The starting design is a 78-residue minibinder, two helices joined by a loop, directed at a bacterial DUF2267 domain-containing protein. All structures and binding outcomes here are computational predictions, and none comes from an assay.

Target sequence: MPVPVEYQRASDDFYRYLIDARDTAGLWSTHVTYTMTQGVFQTFRRRLSTEDAIAFANVLPICLKALFVTDWNTNEPQKPFETREEMTKEVKSLRREHNFSTETAIRDVATVLRRYVDEEAFDRVLAQLPDGAFDFWEV

Starting design: GEEEEEEEEEEEVLEKLLKLLKEYKALFKPFMKRMKKMDKENPDNPEVGDESWEELEKAMLEKFEKAEKRLERKLKKQ

Predicted complex (target, then binder):
């Protein structure tokens, strides 16, 4: 079945995101950059209630939202926001054999992601989330 | 009461998440197919590591299915 035009455009935008993030982070491929982005998303998601995480996902472009909701274990306990250094260790732990995230992973993903969202809506949602959420995405 | 309202709100949130998972699982293969195509057309993006795009796609689809089943089980307990 053919995919609607807006989903094809969303796929193209996601690929552009991956290239931008790869170059920003100094990585060598889109699929290792995919894993870095997933790690950042899962680390952030662990700090949110399910309802808050859905609210955040709704301001993401379609393909990034799809990545954000991938591998969601609702049985895991919620964690508090920690230092960026501590949370970066968590980012790097996802699929460790395939994860080449750098020490600047959170900053690099935030920098590039902001080019692909409505920043006003993005900041508005973050301001409604628990303490630490806004700072997580600050560059 | 208050406990019933919290339980109904949690169930509603979990149902929203299940709907999202089903929606994006159905779209995931077309998205990955297009990603693979654009990656093949980009000479600056060599494959690296011990994982192919096909292996990544399979792993992610399995995770969507696992998450979906986990949520369905939770909703049935309600």

The binder's first helix lays mostly hydrophobic side chains along the target's helices, from target Thr50 and Ile54 to Tyr7 and Tyr15. The loop makes polar contacts with target Arg22, Thr30, Arg95 and His98, and the second helix covers target Tyr34 and the stretch from Thr70 to Asn75. Each step alters the template, meaning the best design so far.

## Step 1: Loop charge

Asp50Glu/Glu51Arg is predicted to impair binding. In the binder's loop, position 50 trades a hydrogen bond to target His98 for packing against target Phe100. Position 51 loses its salt bridge to target Arg95 and puts a positive charge there instead, a likely source of repulsion. The template is unchanged.

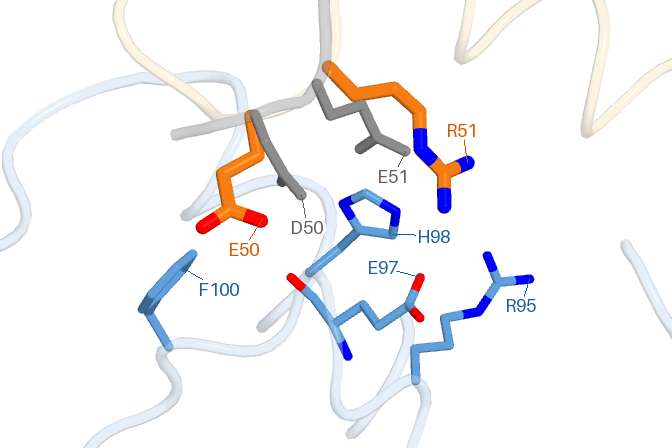
Asp50Glu/Glu51Arg near target Arg95, His98 and Phe100, with old side chains gray, new ones orange and target residues blue. These views use one predicted model apiece and draw its polar contacts as dashes; the text counts only contacts that most of the models share.

## Step 2: Positions 24 and 44

Tyr24Arg/Asp44Ile is far inferior by the score and is dropped. In the template, Tyr24 of the first helix rests on target Ile62, Lys65, Ala66 and Val69, while the backbone of loop residue Asp44 hydrogen-bonds to target Arg22. The variant cannot be placed reliably, so the cause remains open.

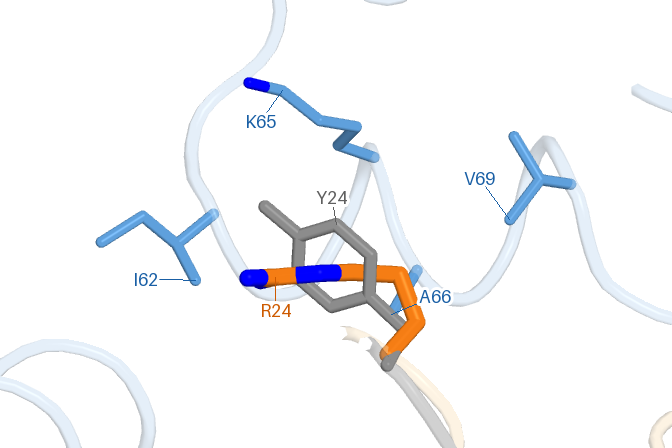
Tyr24Arg beside target Ile62, Lys65, Ala66 and Val69.

## Step 3: Along the first helix

Leu17Glu/Leu27Met/Arg34His is predicted to be highly damaging, and the template stays. No dependable binding geometry emerges. Binder Leu27 normally touches target Tyr7, but the other changes are chemically sharper: Glu17 introduces charge where leucine meets target Thr50 and Trp72, and His34 is poorly suited to keep the arginine's salt bridge with target Asp12.

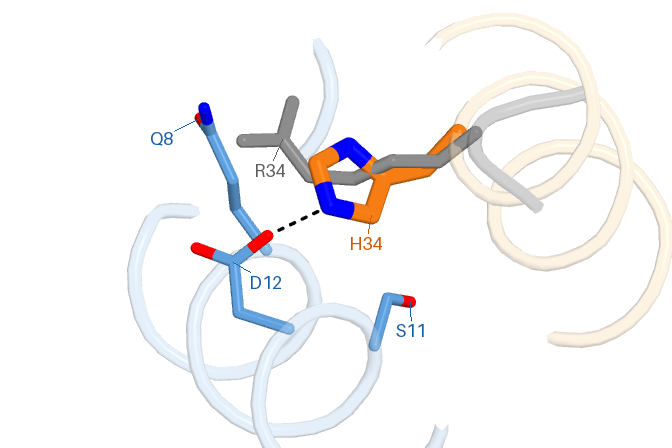
Arg34His near target Gln8, Ser11 and Asp12.

## Step 4: Positions 50 and 51

With Asp50Gln/Glu51Trp, the modelled interaction gets weaker. Binder Gln50 only grazes target Trp28 and His98. Trp51 packs against target His31 and His98 but cannot form a salt bridge with target Arg95. Added bulk apparently does not make up for the loop's lost polar bonds, and neither substitution is kept.

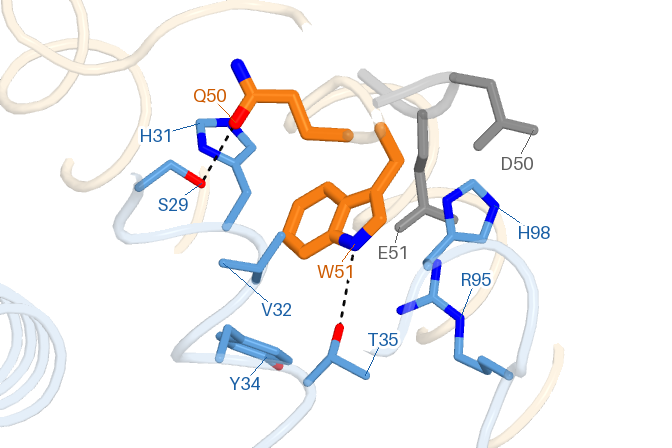
Asp50Gln/Glu51Trp near target His31, Arg95 and His98.

## Step 5: Loop and second helix

Asn45Thr/Phe64Leu/Leu71Asn is predicted to be harmful and is set aside. The loop's Asn45 hydrogen-bonds to target Arg22 and Thr30, whereas threonine merely brushes target Trp28. In the second helix, Leu64 loses the phenylalanine's contact with target Thr70, and Asn71 hardly reaches target Thr74. New polar contacts from binder Asp39, Asp44 and Asp50 seem insufficient to compensate.

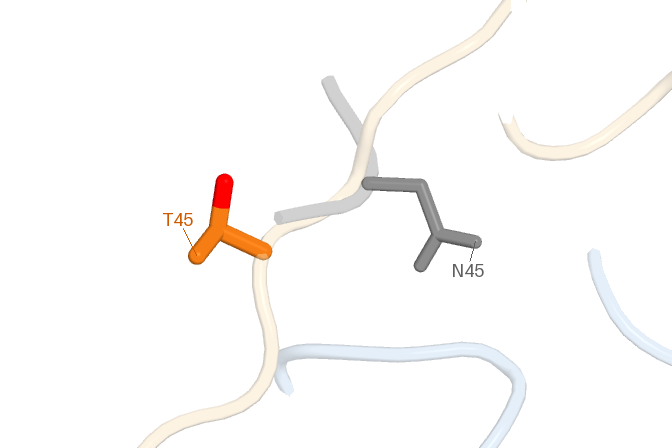
Asn45Thr, with the old binder laid onto the new pose and no target residue close enough to draw.

## Step 6: Three loop residues

Glu47Ile/Val48Ile/Glu51Ser is predicted to impair binding severely, leaving the template in place. The original residues touch target His31, Trp28 and Arg95, respectively. The variant has no trustworthy pose, but removing two acidic side chains, including the partner of target Arg95, is a plausible cause.

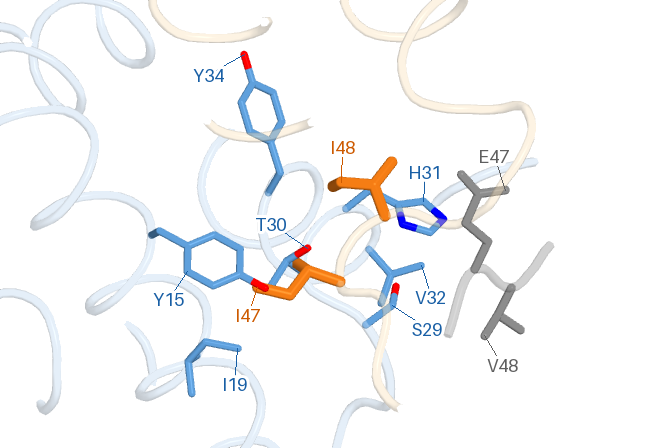
Glu47Ile/Val48Ile laid onto the earlier design's pose, near target Ser29, Thr30 and His31.

## Step 7: Both helices

Val13Ile/Met32Phe/Arg70Gln is superior by the score and becomes the template. In the first helix, Ile13 keeps the contacts with target Thr50 and Glu51, and Phe32 reaches target Tyr34, where methionine made no lasting contact. In the second, Gln70 gives up the arginine's hydrogen bonds to target Trp72 and Asn73. Binder Asp39 and the backbone of binder Glu51 gain hydrogen bonds to target His31. The new aromatic packing may help, although its effect is not isolated.

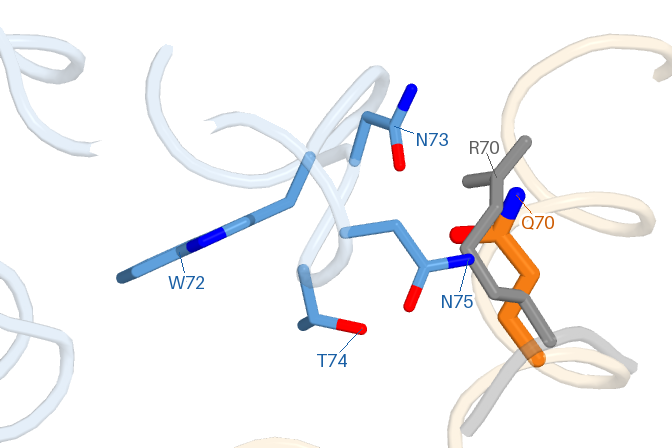
Arg70Gln beside target Trp72, Asn73, Thr74 and Asn75.

## Step 8: Ring size in the first helix

The modelled interaction gets much weaker with Tyr24Trp/Ala26Tyr/Phe32Leu. Binder Trp24 holds only target Ala66, losing the tyrosine's packing on target Ile62 and its hydrogen bond to target Lys65. Tyr26 adds just a glancing contact with target Met1, and Leu32 no longer reaches target Tyr34. The bulky indole may fit poorly, and the lost ring at 32 may add to the cost. The variant is discarded.

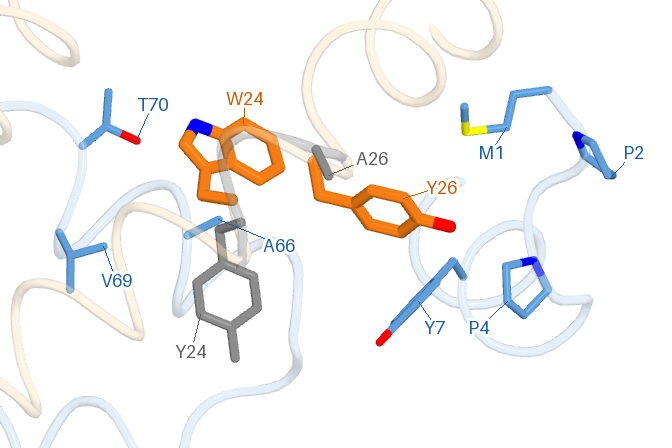
Tyr24Trp/Ala26Tyr with target Met1, Tyr7, Ala66 and Val69.

## Step 9: Aliphatic side chains

Lys16Ile/Leu17Ile/Met35Leu is inferior by the score and is not adopted. In the first helix, both isoleucines gain packing on target Ile54, and Leu35 exchanges target Ser11 for Phe14 while keeping Tyr15. Elsewhere, binder Asp39 and Glu51 lose their hydrogen bonds to target His31. The local contacts look favorable and do not explain the decline.

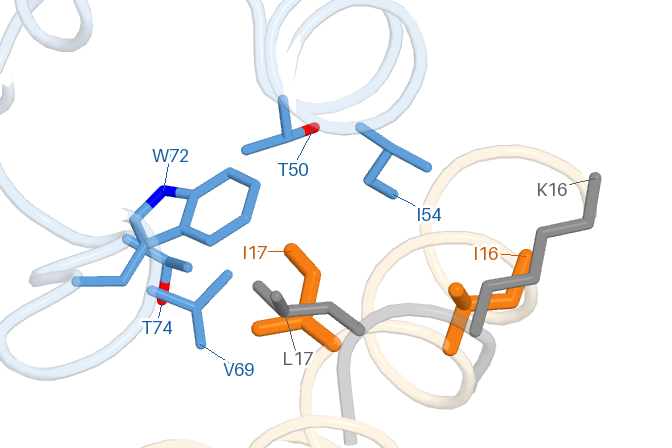
Lys16Ile/Leu17Ile near target Thr50, Ile54 and Trp72.

## Step 10: Positions 27 and 63

Leu27Met/Lys63Leu is predicted to be very harmful, so the template stands. The complex cannot be modelled with confidence. Leucine at 63, in the second helix, removes a positive charge beside target Asp71, while methionine at 27 puts a more flexible chain where the first helix meets target Tyr7. Either could be responsible.

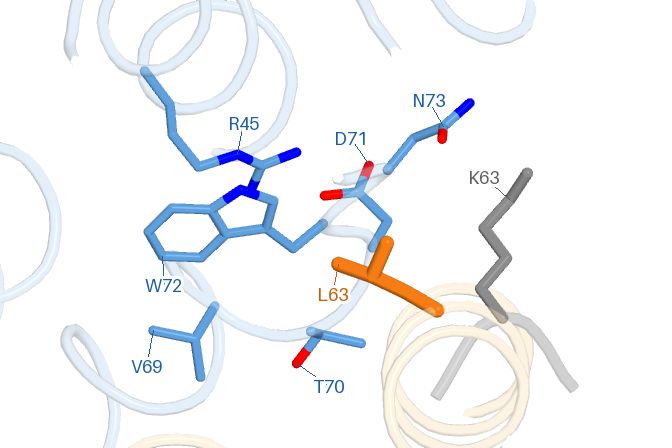
Lys63Leu laid onto the earlier design's pose, near target Thr70, Asp71 and Trp72.

## Step 11: Positions 24 and 56

Tyr24Lys/Leu56Met is predicted to improve binding, and both substitutions enter the template. In the first helix, Lys24 packs on target Lys65, Ala66 and Val69, presumably through its hydrocarbon stem, despite the like charge of Lys65. In the second, Met56 keeps the leucine's contacts with target His31 and Tyr34. Binder Phe28, Phe64 and Ala67 gain packing on target Ala66, Val69 and Trp72, respectively, which suggests closer seating. Since the Arg24 variant fared badly, positive charge alone is an unlikely explanation.

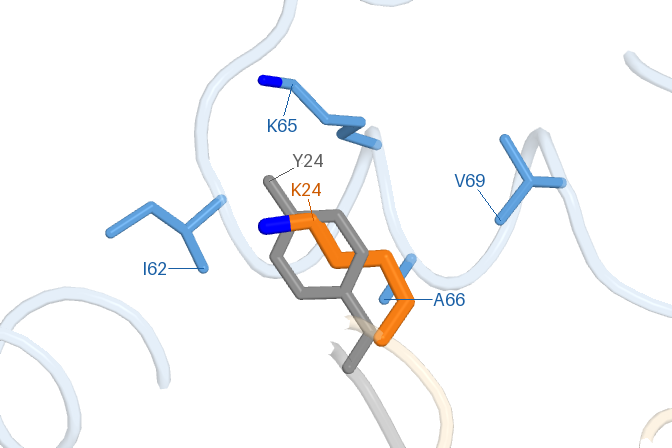
Tyr24Lys beside target Ile62, Lys65, Ala66 and Val69.

## Step 12: Positions 45, 56 and 64

Asn45Gly/Met56Phe/Phe64Leu is far inferior by the score and goes no further. Its placement on the target is uncertain. Glycine removes the loop side chain that bonds to target Tyr15, Arg22 and Thr30. In the second helix, Phe56 may crowd target His31 and Tyr34, and Leu64 offers less surface to target Val69 and Thr70. As in step 5, positions 45 and 64 change together, so their effects cannot be separated.

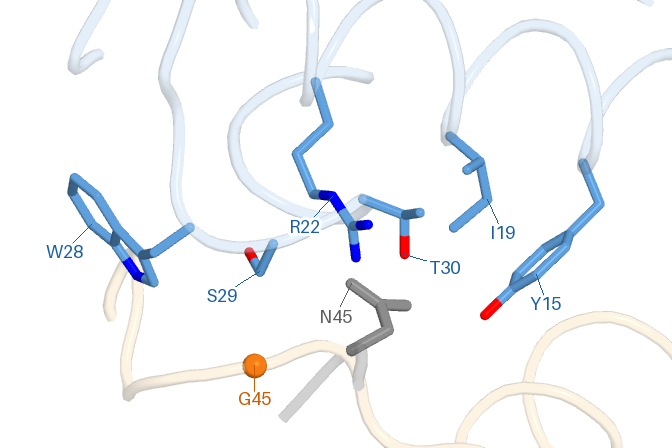
Asn45Gly laid onto the earlier design's pose, near target Tyr15, Arg22 and Thr30.

## Step 13: Two charge reversals

Glu47Arg/Lys63Asp is predicted to be strongly damaging. In the loop, Arg47 loses the glutamate's contact with target His31. In the second helix, Asp63 replaces a salt bridge to target Asp71 with two neighboring negative charges. Together with step 10, this suggests that position 63 benefits from a positive charge. The template is retained.

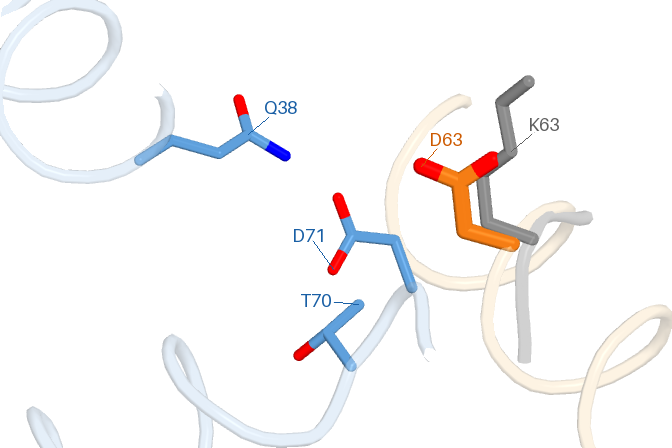
Lys63Asp near target Gln38, Thr70 and Asp71.

## Step 14: First helix and loop

Leu27Ile/Phe28Ala/Pro46Ser is predicted to be advantageous and is carried forward. In the first helix, Ile27 still packs on target Tyr7, while Ala28 gives up the contact with target Ala66. Ser46, like the proline, only skims target Trp28 and Ser29. Binder Asn42 gains packing on target Tyr15 and binder Met60 on target Leu67, but other contacts disappear, leaving no clear explanation for the gain.

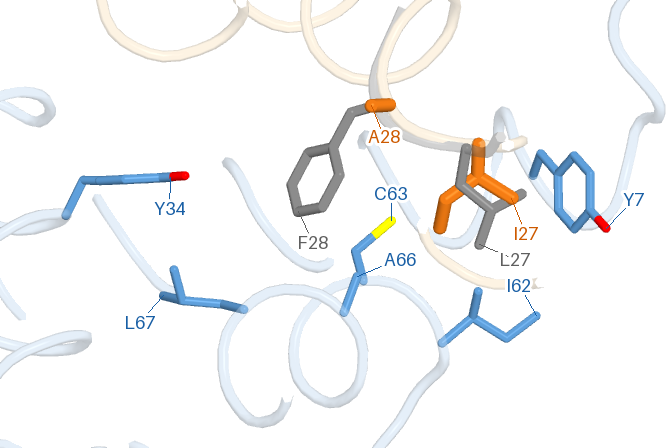
Leu27Ile/Phe28Ala near target Tyr7, Ile62 and Ala66.

## Step 15: Two conservative substitutions

Leu17Ile/Glu51Asp makes the modelled interaction much weaker and is rejected. In the first helix, Ile17 keeps target Thr50, Ile54 and Trp72 as partners. In the loop, Asp51 retains the salt bridge to target Arg95 and adds a hydrogen bond to target His98. Binder Asn45 loses its bond to target Tyr15, and binder Ile13 leaves target Thr50, but these changes hardly account for so large a drop. Matching chemical class evidently does not guarantee an equivalent fit.

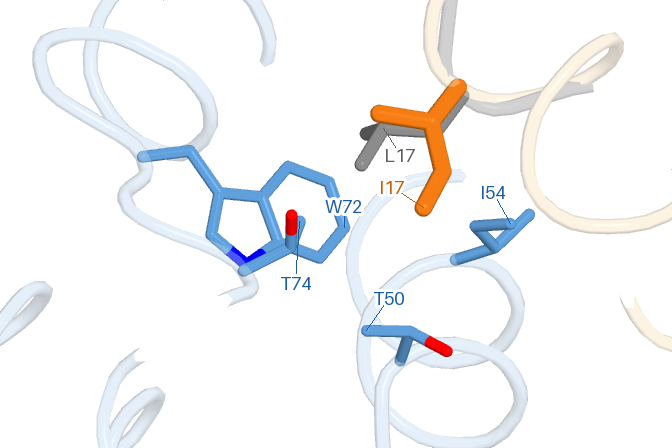
Leu17Ile near target Thr50, Ile54 and Trp72.

## Step 16: Positions 52 and 67

Ser52Arg/Ala67Val is predicted to impair binding greatly, and the template is kept. The loop's Arg52 packs on target His31, which serine scarcely touches, and Val67 in the second helix preserves the contact with target Trp72. However, binder Glu51 loses both its salt bridge to target Arg95 and its backbone bond to target His31. The large, positive neighbor may disturb this part of the loop.

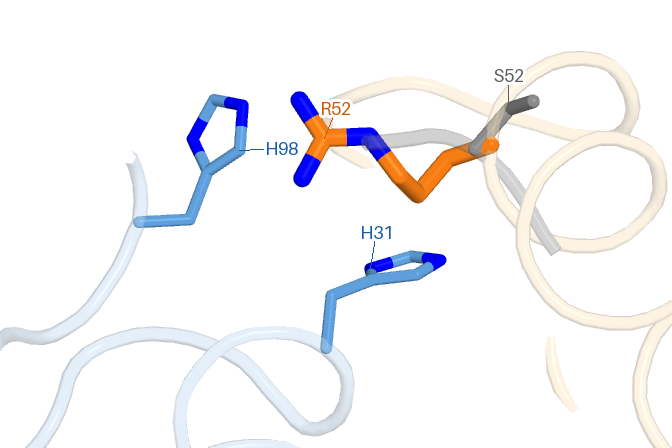
Ser52Arg beside target His31 and His98.

## Step 17: Aromatic side chains

By the score, Phe31Tyr/Trp53Gln/Lys74Tyr is far inferior, and it is dropped. The variant finds no reliable pose. In the second helix, Gln53 removes an indole that spans target Leu18, Thr30, His31 and Tyr34, and Tyr74 replaces a lysine bonded to target Thr74 and Asn75. In the first, Tyr31 adds a hydroxyl to a ring lying against target Ser11, Phe14 and Cys63. Each change could plausibly contribute.

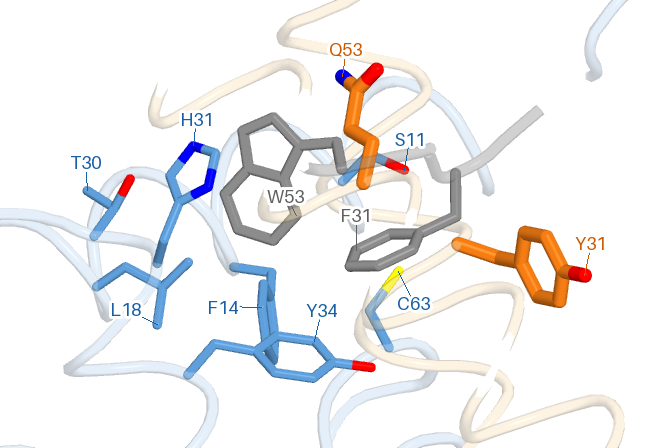
Phe31Tyr/Trp53Gln laid onto the earlier design's pose, near target Phe14, Leu18, Tyr34 and Cys63.

## Step 18: Positions 38 and 59

Met38Leu/Ala59Glu is predicted to be helpful and becomes the template. In the first helix, Leu38 keeps the contact with target Tyr15 and adds target Asp12. In the second, Glu59 forms a salt bridge with target Arg95, where alanine had no stable partner. This attraction may outweigh the like charge of nearby target Asp71, though Leu38 may share the credit.

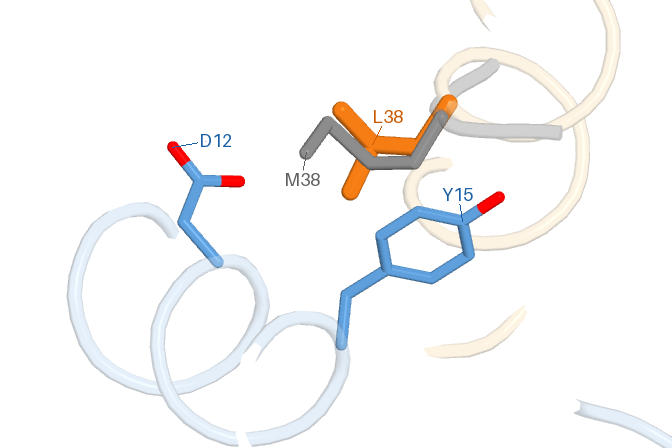
Met38Leu beside target Asp12 and Tyr15.

## The resulting design

The best design combines the substitutions of steps 7, 11, 14 and 18. It is far superior to the start by the score, and its interface is predicted with confidence.

Final sequence: GEEEEEEEEEEEILEKLLKLLKEKKAIAKPFFKRMKKLDKENPDNSEVGDESWEEMEKEMLEKFEKAEKQLERKLKKQ

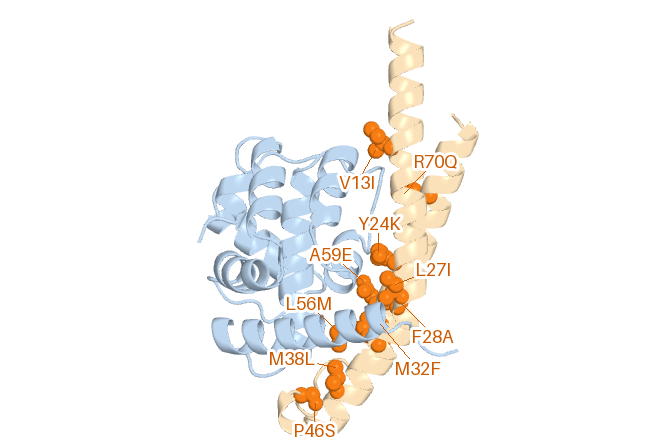
The whole final complex, with the target pale blue, the binder pale orange and side chains that differ from the start as orange spheres.

## What the predictions favor

The predictions favor hydrophobic packing from both helices, although no substitution is tested alone. In the first helix, binder Leu17 covers target Thr50, Ile54 and Trp72, Ile27 meets target Tyr7, and Phe31 lies on target Phe14 and Cys63. Lysine suits binder position 24, over target Ala66 and Val69. Binder Phe32, Trp53 and Met56 gather around target Tyr34, and binder Phe64 covers target Val69 and Thr70.

The favored polar contacts are specific. Binder Asn45 supplies an amide to the target's Tyr15, Arg22 and Thr30 site, binder Glu51 and Glu59 pair with target Arg95, binder Lys63 with target Asp71, and binder Arg34 with target Asp12.

The predictions argue against positive charge at binder positions 47, 51 and 52, against removing the charge at 63, and against replacing Asn45 or the rings at 53 and 64. Even modest changes, such as isoleucine at 17, methionine at 27 or aspartate at 51, appear only in variants with weaker predicted binding.